Side-chain swaps in a minibinder designed against ribosomal protein bS20

The starting design is a 94-residue minibinder that lays its first and fourth helices along the helices of its target, the bacterial small ribosomal subunit protein bS20. All structures and binding outcomes described here are computational predictions, and none comes from an assay.

Target sequence: MYLKDEKMANHKQAIKRHKQSVKRRSTNRFFMSTMRTHLKRARHALTGEDKDLANDLVKNAAAYINKVASKGIIHRNKASRLVSRMSKRFNVTFEK

Starting binder sequence: DENLEELKKATSDFLDILLAVFGKYADGKIEELKKEFRSKDFKSFKELSEYIKKLLKKLEEVAKNMKNKNNKELLEEMIERFKKLKEEFEKENQ

The predicted pose of the binder on its target:
């Protein structure tokens, strides 16, 4: 009696955890994919000559990256490295 | 409902991020949308899904009124990506 009910509860729990895992992976994929868009646009601008465009896109990317880190979507060390690399490239390109 | 709570959290996080990135370019409109969303109590996934559809249309209008072309294009792409995420939640709820 109890073993059958326990197996049914464990099976339902496993299905529930799988569905949550799928949704959390989808949500993480959305935030990571969007972060890559911010990075791509900022990095492209850093190869050009338009300082104002590059500044806007680097600031937007930094704001996005820092916010997703504050929500635990990416580790703070990764966020810090990404922002630092962009800022360094901006300075090398435009602040001489 | 787990899908309800996960989509609600994803939407709340999305609005927080939009506010952080675009807030000063949107005349407080993103902050207003965030406050309105968080004041709502959603009793079903369908109710939440319908509300998010209207929310995304309002965000598209915010993007349309942006003066900075790069911010407009980026917000529009983020809205489109979030629509795809919402569709993934809807497929699982059918």
């Amino acid at each position: 009696m109890y073993l059958k009910d326990e197996k049914m509860a464990n099976h339902k729990q496993a299905i529930k955890r799988h569905k949550q895992s799928v949704k959390r992976r989808s949500t993480n994929r959305f935030f990571m994919s969007t972060m890559r868009t911010h990075l791509k646009r900022a990095r492209h601008a850093l190869t050009g000559e338009d300082k104002d465009l590059a500044n806007d896109l680097v600031k937007n990317a930094a704001a996005y990256i820092n916010k997703v880190a504050s929500k635990g979507i990416i580790h703070r060390n990764k966020a810090s490295r990404l922002v630092s690399r962009m800022s360094k490239r901006f300075n090398v390109t435009f602040e001489k | 409902d787990e899908n309800l709570e996960e989509l609600k959290k994803a939407t709340s996080d999305f609005l927080d991020i939009l506010l952080a990135v675009f807030g000063k370019y949107a005349d407080g409109k993103i902050e207003e949308l965030k406050k309105e969303f968080r004041s709502k109590d959603f009793k079903s996934f369908k109710e939440l899904s319908e509300y998010i559809k209207k929310l995304l249309k309002k965000l598209e209008e915010v993007a349309k009124n942006m003066k900075n072309k790069n911010n407009k294009e980026l917000l529009e792409e983020m809205i489109e990506r979030f629509k795809k995420l919402k569709e993934e939640f809807e497929k699982e709820n059918q």

At the centre of the interface, binder Phe14, Arg81, Phe82 and Leu85 gather around target Phe30, while binder Ile17, Val21 and Met78 meet target Tyr64. Acidic binder residues pair with target Lys16, Arg24, Arg41 and Lys71. Each variant carries swaps in the binder and is compared with the parent sequence, meaning the best design up to that point.

(1) This variant has leucine in place of Glu2, aspartate in place of Glu6, valine in place of Arg81 and tyrosine in place of Phe89. The glutamates pair with target Lys16 and Arg24, Arg81 hydrogen-bonds to target Ser33 and Thr37, and Phe89 touches target Lys23. Under these swaps, interaction is predicted to be strongly disfavoured. Val81 retains only target Phe30, and the other three make no stable contact. The lost polar bonds probably contribute, although no swap is isolated.

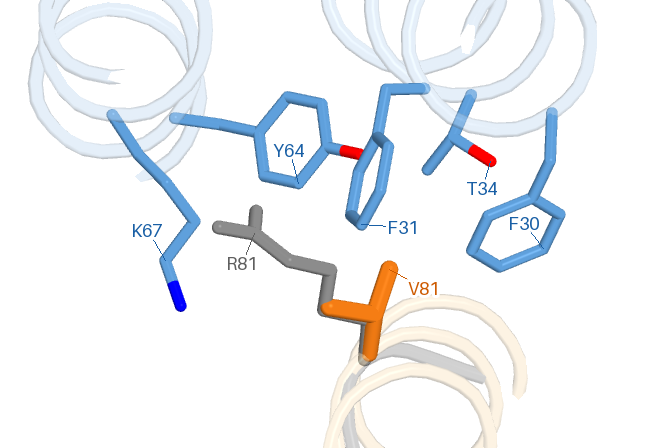
Valine (orange) in place of Arg81 (gray), with the old binder overlaid on the new pose and target Phe30, Phe31, Thr34, Tyr64 and Lys67 in blue. Throughout, dashed lines are the polar contacts of just the one model drawn; the text goes by what most predictions agree on, which may be fewer bonds.

(2) Serine replaces Leu85, which rests against target Ser26, Thr27 and Phe30, and glutamine replaces Phe89, beside target Lys23. With these swaps, the binder likely ranks far below the parent sequence in predicted binding. Both polar side chains merely graze the target, suggesting that this stretch of the fourth helix needs nonpolar bulk.

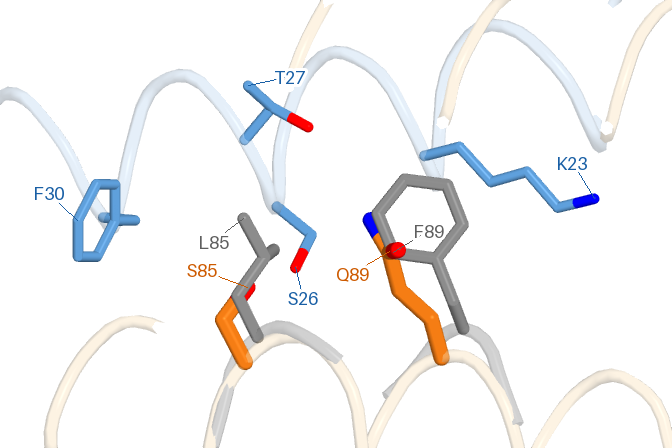
Serine and glutamine in place of Leu85 and Phe89, near target Lys23, Ser26, Thr27 and Phe30.

(3) Lysine replaces Asn68, valine Asn70, leucine Met78 and glutamate Phe82. The asparagines contact target Asp56 and Leu53 respectively, Met78 meets target Thr34 and Tyr64, and Phe82 meets target Phe30. Modelled binding drops sharply. No reliable placement emerges, so new contacts cannot be read; a charge introduced into the aromatic cluster is one plausible cause.

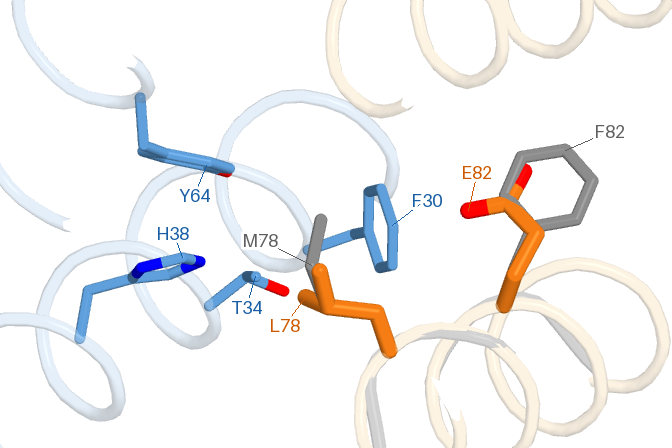
Leucine and glutamate in place of Met78 and Phe82, overlaid on the parent pose near target Phe30, Thr34, His38 and Tyr64.

(4) Glutamine stands in place of Glu2, which bonds to target Lys16 and Gln20, and isoleucine in place of Phe82, beside target Phe30. Interaction is predicted to be strongly disfavoured. Gln2 only brushes target Gln20, Ile82 still meets target Phe30, and binder Asp13 leaves target Phe31. Either the missing charge or the missing ring could be responsible.

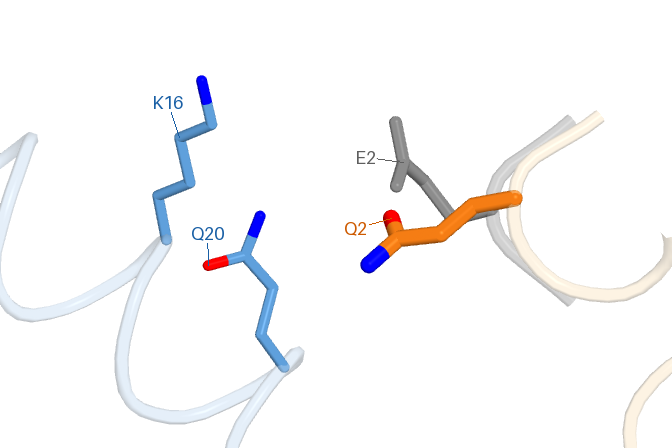
Glutamine in place of Glu2, near target Lys16 and Gln20.

(5) Serine replaces Asn68 and valine replaces Glu88, residues that hydrogen-bond to target Asp56 and Ser26 respectively. With this pair, the binder is expected to rank above the parent sequence, and both swaps are carried forward. Ser68, in a loop, has no lasting contact, while Val88 lies against target Ser26. Binder Glu92 gains target Lys19 and Val22, and binder Glu6 switches from target Arg24 to Lys23. Closer packing at the end of the fourth helix may explain the gain.

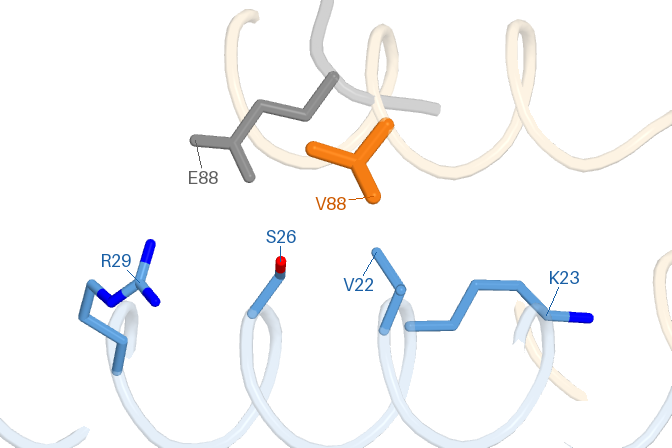
Valine in place of Glu88, near target Val22, Lys23, Ser26 and Arg29.

(6) Tryptophan replaces Val21, nestled among target Asn60, Ala63 and Tyr64, and serine replaces Leu85, beside target Ser26, Thr27 and Phe30. Binding falls steeply in the model, which finds no dependable arrangement for the complex. The indole may be too large for its site, and serine again removes nonpolar surface at position 85.

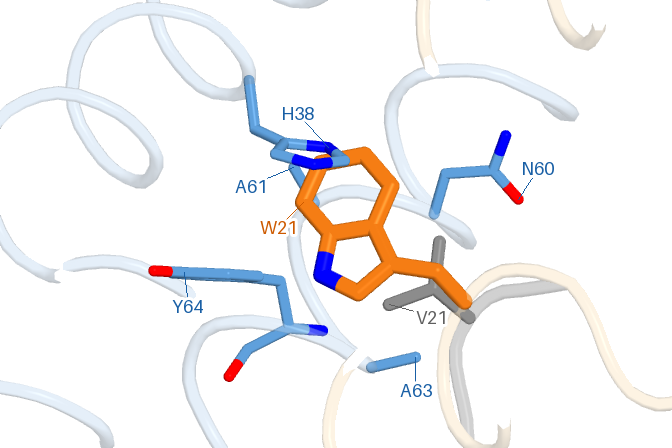
Tryptophan in place of Val21, overlaid on the parent pose near target His38, Asn60, Ala63 and Tyr64.

(7) Lysine replaces Val21, histidine Glu73, tyrosine Arg81 and leucine Phe89. Their respective target partners include Tyr64, Arg41, Ser33 and Lys23. Under this variant, interaction is predicted to be heavily disfavoured. The binder's position is uncertain, so burial of a charge at position 21 and disruption of the hydrogen bonds at position 81 remain conjectures.

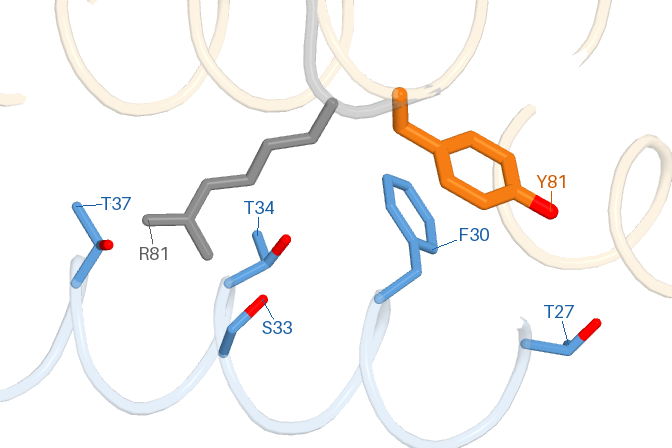
Tyrosine in place of Arg81, overlaid on the parent pose near target Phe30, Ser33, Thr34 and Thr37.

(8) Valine stands in place of Ala20, which touches target Lys67, and histidine in place of Asn71, which hydrogen-bonds to target Asn60. The binder likely ranks alongside the parent sequence in predicted binding, and neither swap is kept. Val20 adds target Ala63, while His71 bonds to target Asp56 instead. Both positions appear to tolerate modest change.

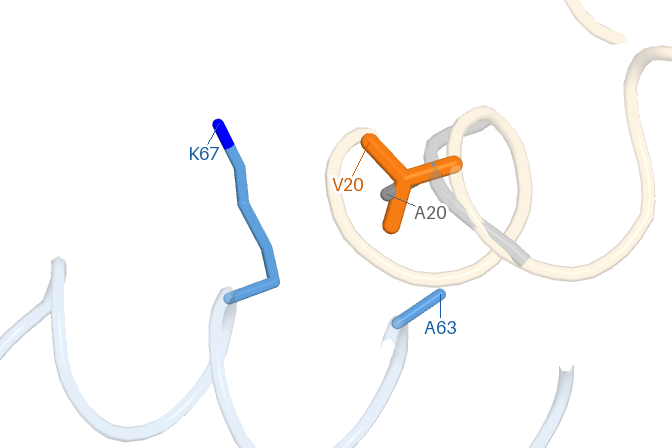
Valine in place of Ala20, near target Ala63 and Lys67.

(9) Valine replaces Asp16, which forms a salt bridge with target Lys71, and glutamine replaces Glu77, which engages target Arg41 and Thr37. Computed binding drops. Val16 leans on target Lys67, Gln77 scarcely reaches target Thr37, and binder Arg81 loses a hydrogen bond to target Ser33. Removing two salt bridges to this basic surface is a likely cost.

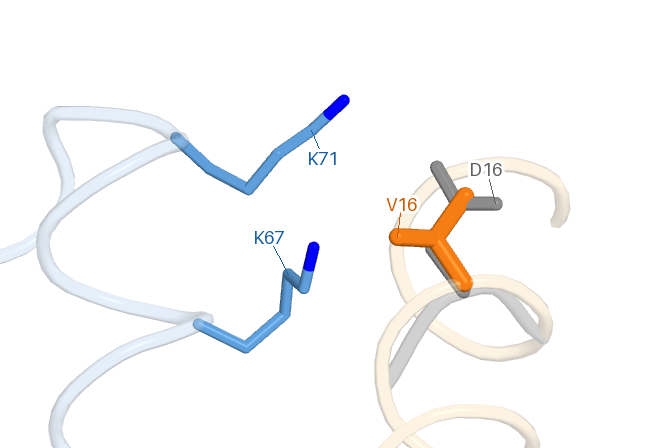
Valine in place of Asp16, near target Lys67 and Lys71.

(10) Tyrosine replaces Asp16, the partner of target Lys71, and methionine replaces Tyr25, which skims target Asp56 and Asn60. Interaction is predicted to be disfavoured. Tyr16 touches target Lys71 and hydrogen-bonds to target Lys67, Met25 remains marginal, and binder Ile17 loses target Val68. Together with variant 9, this suggests that neutral contacts compensate poorly for the charge at position 16, although neither variant changes it alone.

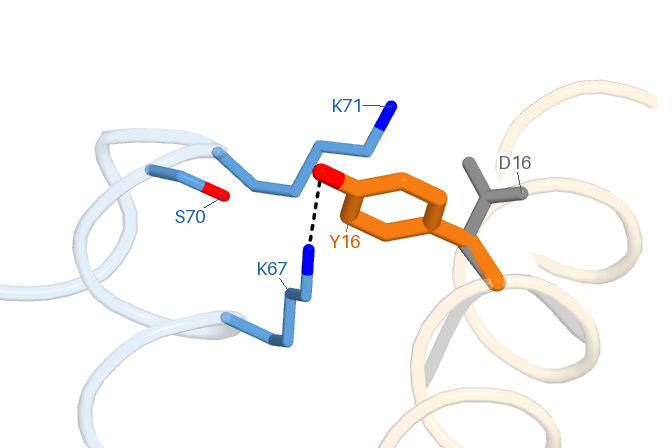
Tyrosine in place of Asp16, near target Lys67, Ser70 and Lys71.

(11) Lysine replaces Arg81, which contacts target Phe30, Ser33 and Thr37, and leucine replaces Glu92, which lies against target Lys19, Val22 and Lys23. The binder is predicted to rank above the parent sequence, and both swaps are carried forward. Lys81 preserves the hydrogen bonds and the contact with target Phe30, Leu92 keeps the same three neighbours, and binder Met78 gains target His38. Leucine may better suit the valine and the lysines' hydrocarbon stems, but the two contributions cannot be separated.

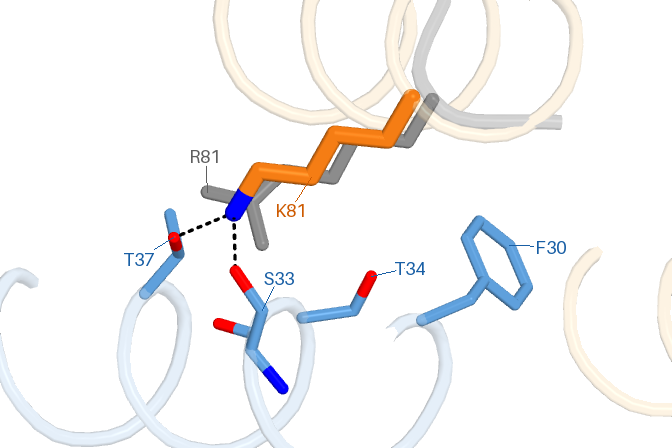
Lysine in place of Arg81, near target Phe30, Ser33, Thr34 and Thr37.

(12) Valine replaces Ile17, which spans target Phe31, Tyr64, Lys67 and Val68, and phenylalanine replaces Leu92, on target Lys19, Val22 and Lys23. Modelled binding holds steady, and the parent sequence stays. Val17 reaches only target Tyr64 and Lys67, while Phe92 keeps the leucine's partners. A new contact between binder Val21 and target His38 may help offset the loss.

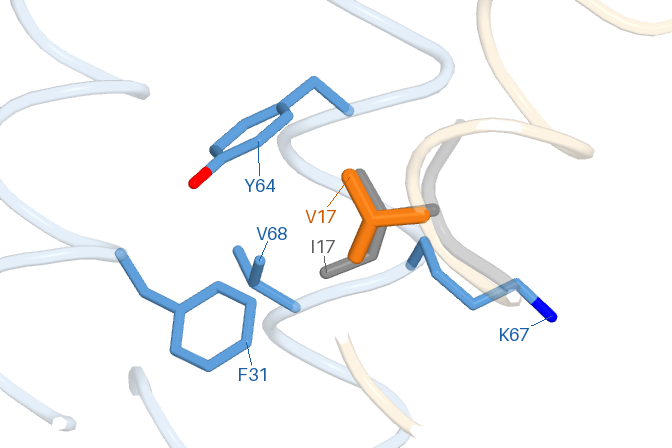
Valine in place of Ile17, near target Phe31, Tyr64, Lys67 and Val68.

(13) Serine replaces Asp13, which touches target Phe31 and pairs with target Lys71, and phenylalanine replaces Leu85, on target Ser26, Thr27 and Phe30. Interaction is predicted to be strongly disfavoured. Ser13 touches target Lys71 without a salt bridge. Phe85 keeps the same neighbours, but binder Lys81 loses hydrogen bonds to target Thr37 and the Ser33 backbone. The lost charge, or a bulky ring nudging the helix, could account for this.

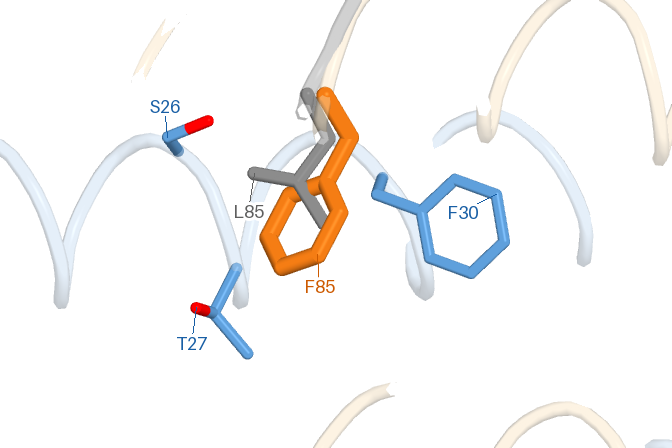
Phenylalanine in place of Leu85, near target Ser26, Thr27 and Phe30.

(14) Glutamine replaces Phe14, methionine Ile17, alanine Leu85 and histidine Leu92. Phe14 and Leu85 flank target Phe30, Ile17 covers the patch around target Tyr64, and Leu92 that around target Val22. The binder is expected to rank far below the parent sequence. Gln14 still meets target Phe30, but Ala85 hardly reaches the target, Met17 loses target Val68 and His92 loses target Lys19. Binder Asp16 also parts from target Lys71. Thinner hydrophobic packing probably loosens both helices.

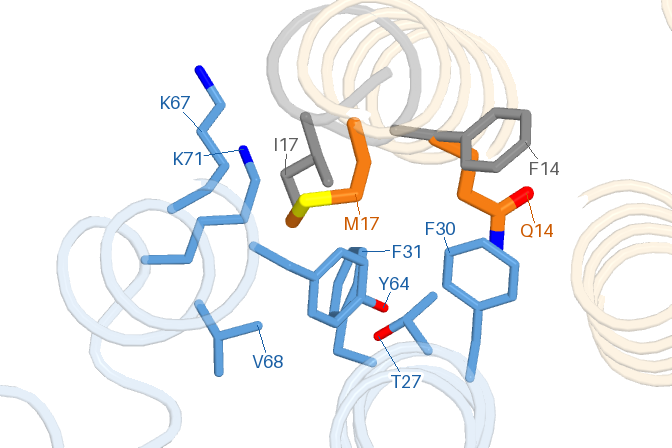
Methionine and glutamine in place of Ile17 and Phe14, near target Phe30, Phe31, Tyr64, Lys67 and Val68.

(15) Tryptophan stands in place of both Ile17, among target Phe31, Tyr64, Lys67 and Val68, and Leu92, on target Lys19, Val22 and Lys23. Computed binding drops sharply. Trp17 exchanges target Phe31 and Val68 for Thr34, and Trp92 shifts toward target His18. Binder Asp16 and Ala20 lose target Lys71 and Lys67 respectively, as though the added bulk displaces the first helix.

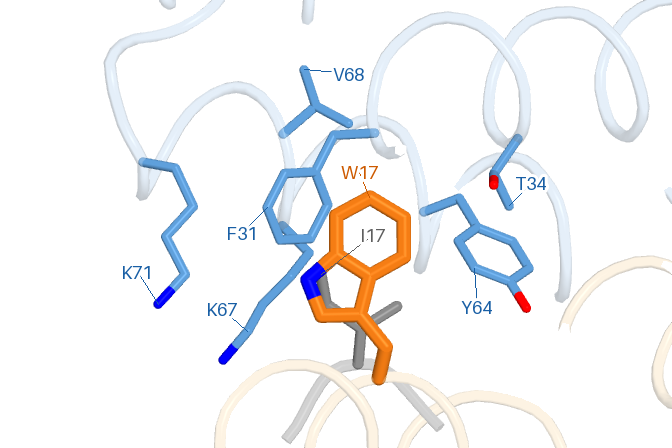
Tryptophan in place of Ile17, near target Phe31, Thr34, Tyr64, Lys67 and Val68.

(16) Aspartate replaces Asn3, Asn70 and Glu77, and tyrosine replaces Phe89. Asn3 and Phe89 contact target Lys23, Asn70 touches target Leu53, and Glu77 engages target Thr37 and Arg41. Interaction is predicted to be favoured, and all four swaps are carried forward. Asp3 and Asp70 form salt bridges with target Lys23 and Arg41, Tyr89 hydrogen-bonds to target Thr27, and the shorter Asp77 largely withdraws. Binder Phe22 and Tyr25 gain target His38 and Asp56. The new interactions plausibly outweigh the salt bridge lost at position 77. Tyr89 makes no stable contact in variant 1, so its role seems to depend on context.

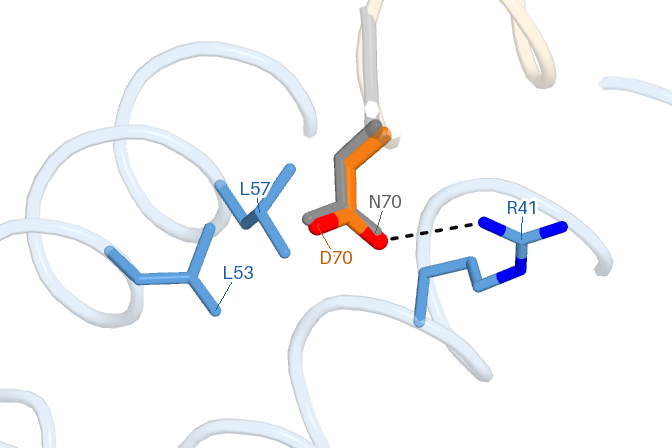
Aspartate in place of Asn70, near target Arg41, Leu53 and Leu57.

(17) Aspartate replaces Glu73, paired with target Arg41, and tyrosine replaces Phe82, against target Phe30. The binder is predicted to rank level with the parent sequence, which is retained. Both interactions persist, although binder Asn71 loses a hydrogen bond to target Asp56. Conserving the charge and the ring appears sufficient here.

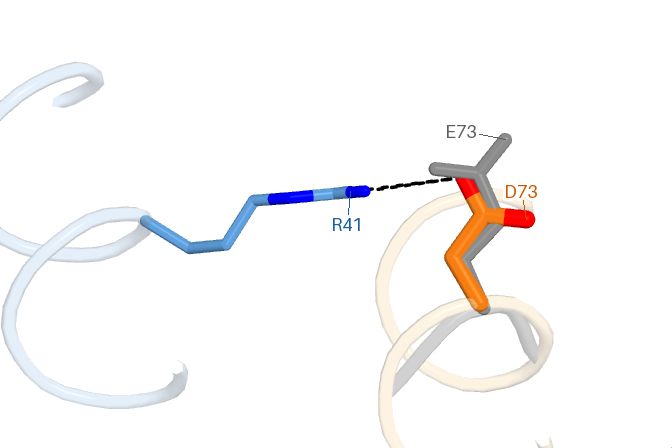
Aspartate in place of Glu73, beside target Arg41.

(18) Histidine replaces Asp3, proline Glu6, glutamate Asp16 and phenylalanine Met78. Asp3 and Glu6 pair with target Lys23, Asp16 pairs with target Lys71, and Met78 touches target Thr34, His38 and Tyr64. Modelled binding falls steeply. Both salt bridges to target Lys23 disappear, binder Glu2 loses its bonds, and Phe78 trades target His38 for Thr37. Since Glu16 pairs with both target Lys67 and Lys71, likelier causes are the lost charges, proline distorting the first helix, or the rigid ring at position 78.

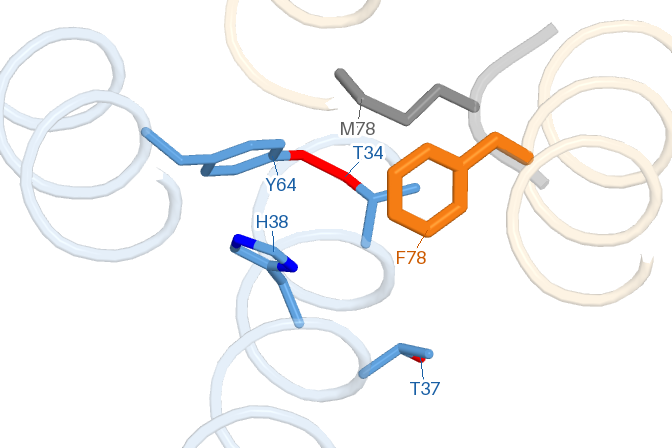
Phenylalanine in place of Met78, near target Thr34, Thr37, His38 and Tyr64.

The best design overall is variant 16, which also inherits the swaps of variants 5 and 11. It differs from the start by Asp3, Ser68, Asp70, Asp77, Lys81, Val88, Tyr89 and Leu92. Its interface is modelled with confidence, and its predicted binding ranks far above that of the starting design.

Final binder sequence: DEDLEELKKATSDFLDILLAVFGKYADGKIEELKKEFRSKDFKSFKELSEYIKKLLKKLEEVAKNMKSKDNKELLEDMIEKFKKLKEVYEKLNQ

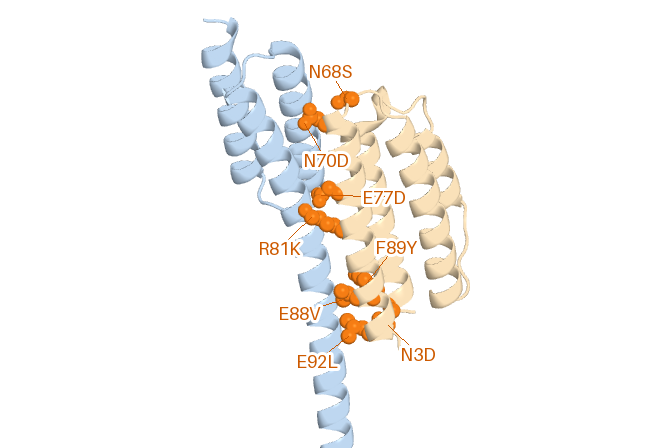
The final complex, with the target in pale blue, the binder in pale orange and side chains that differ from the start as orange spheres.

The predictions favour a closely fitted hydrophobic centre: binder Phe14, an aromatic residue at 82 and Leu85 around target Phe30, and medium-sized nonpolar side chains at 17, 21 and 78 around target Tyr64. Binder position 81 suits a long, flexible hydrogen-bond donor, lysine or arginine, that reaches target Ser33 and Thr37. Val88, Tyr89 and leucine or phenylalanine at 92 extend the binder's packing along the target helix from Lys19 to Thr27.

Around this centre, the predictions favour acidic binder residues: position 2 for target Lys16, 3 and 6 for target Lys23, 13 and 16 for target Lys71, and 70 and 73 for target Arg41. They disfavour variants that neutralise these charges, shrink or enlarge Leu85, put tryptophan at 17 or 21, introduce a charge at 21 or 82, or place proline in the first helix. Because every variant combines swaps, each of these preferences is an inference from groups of changes.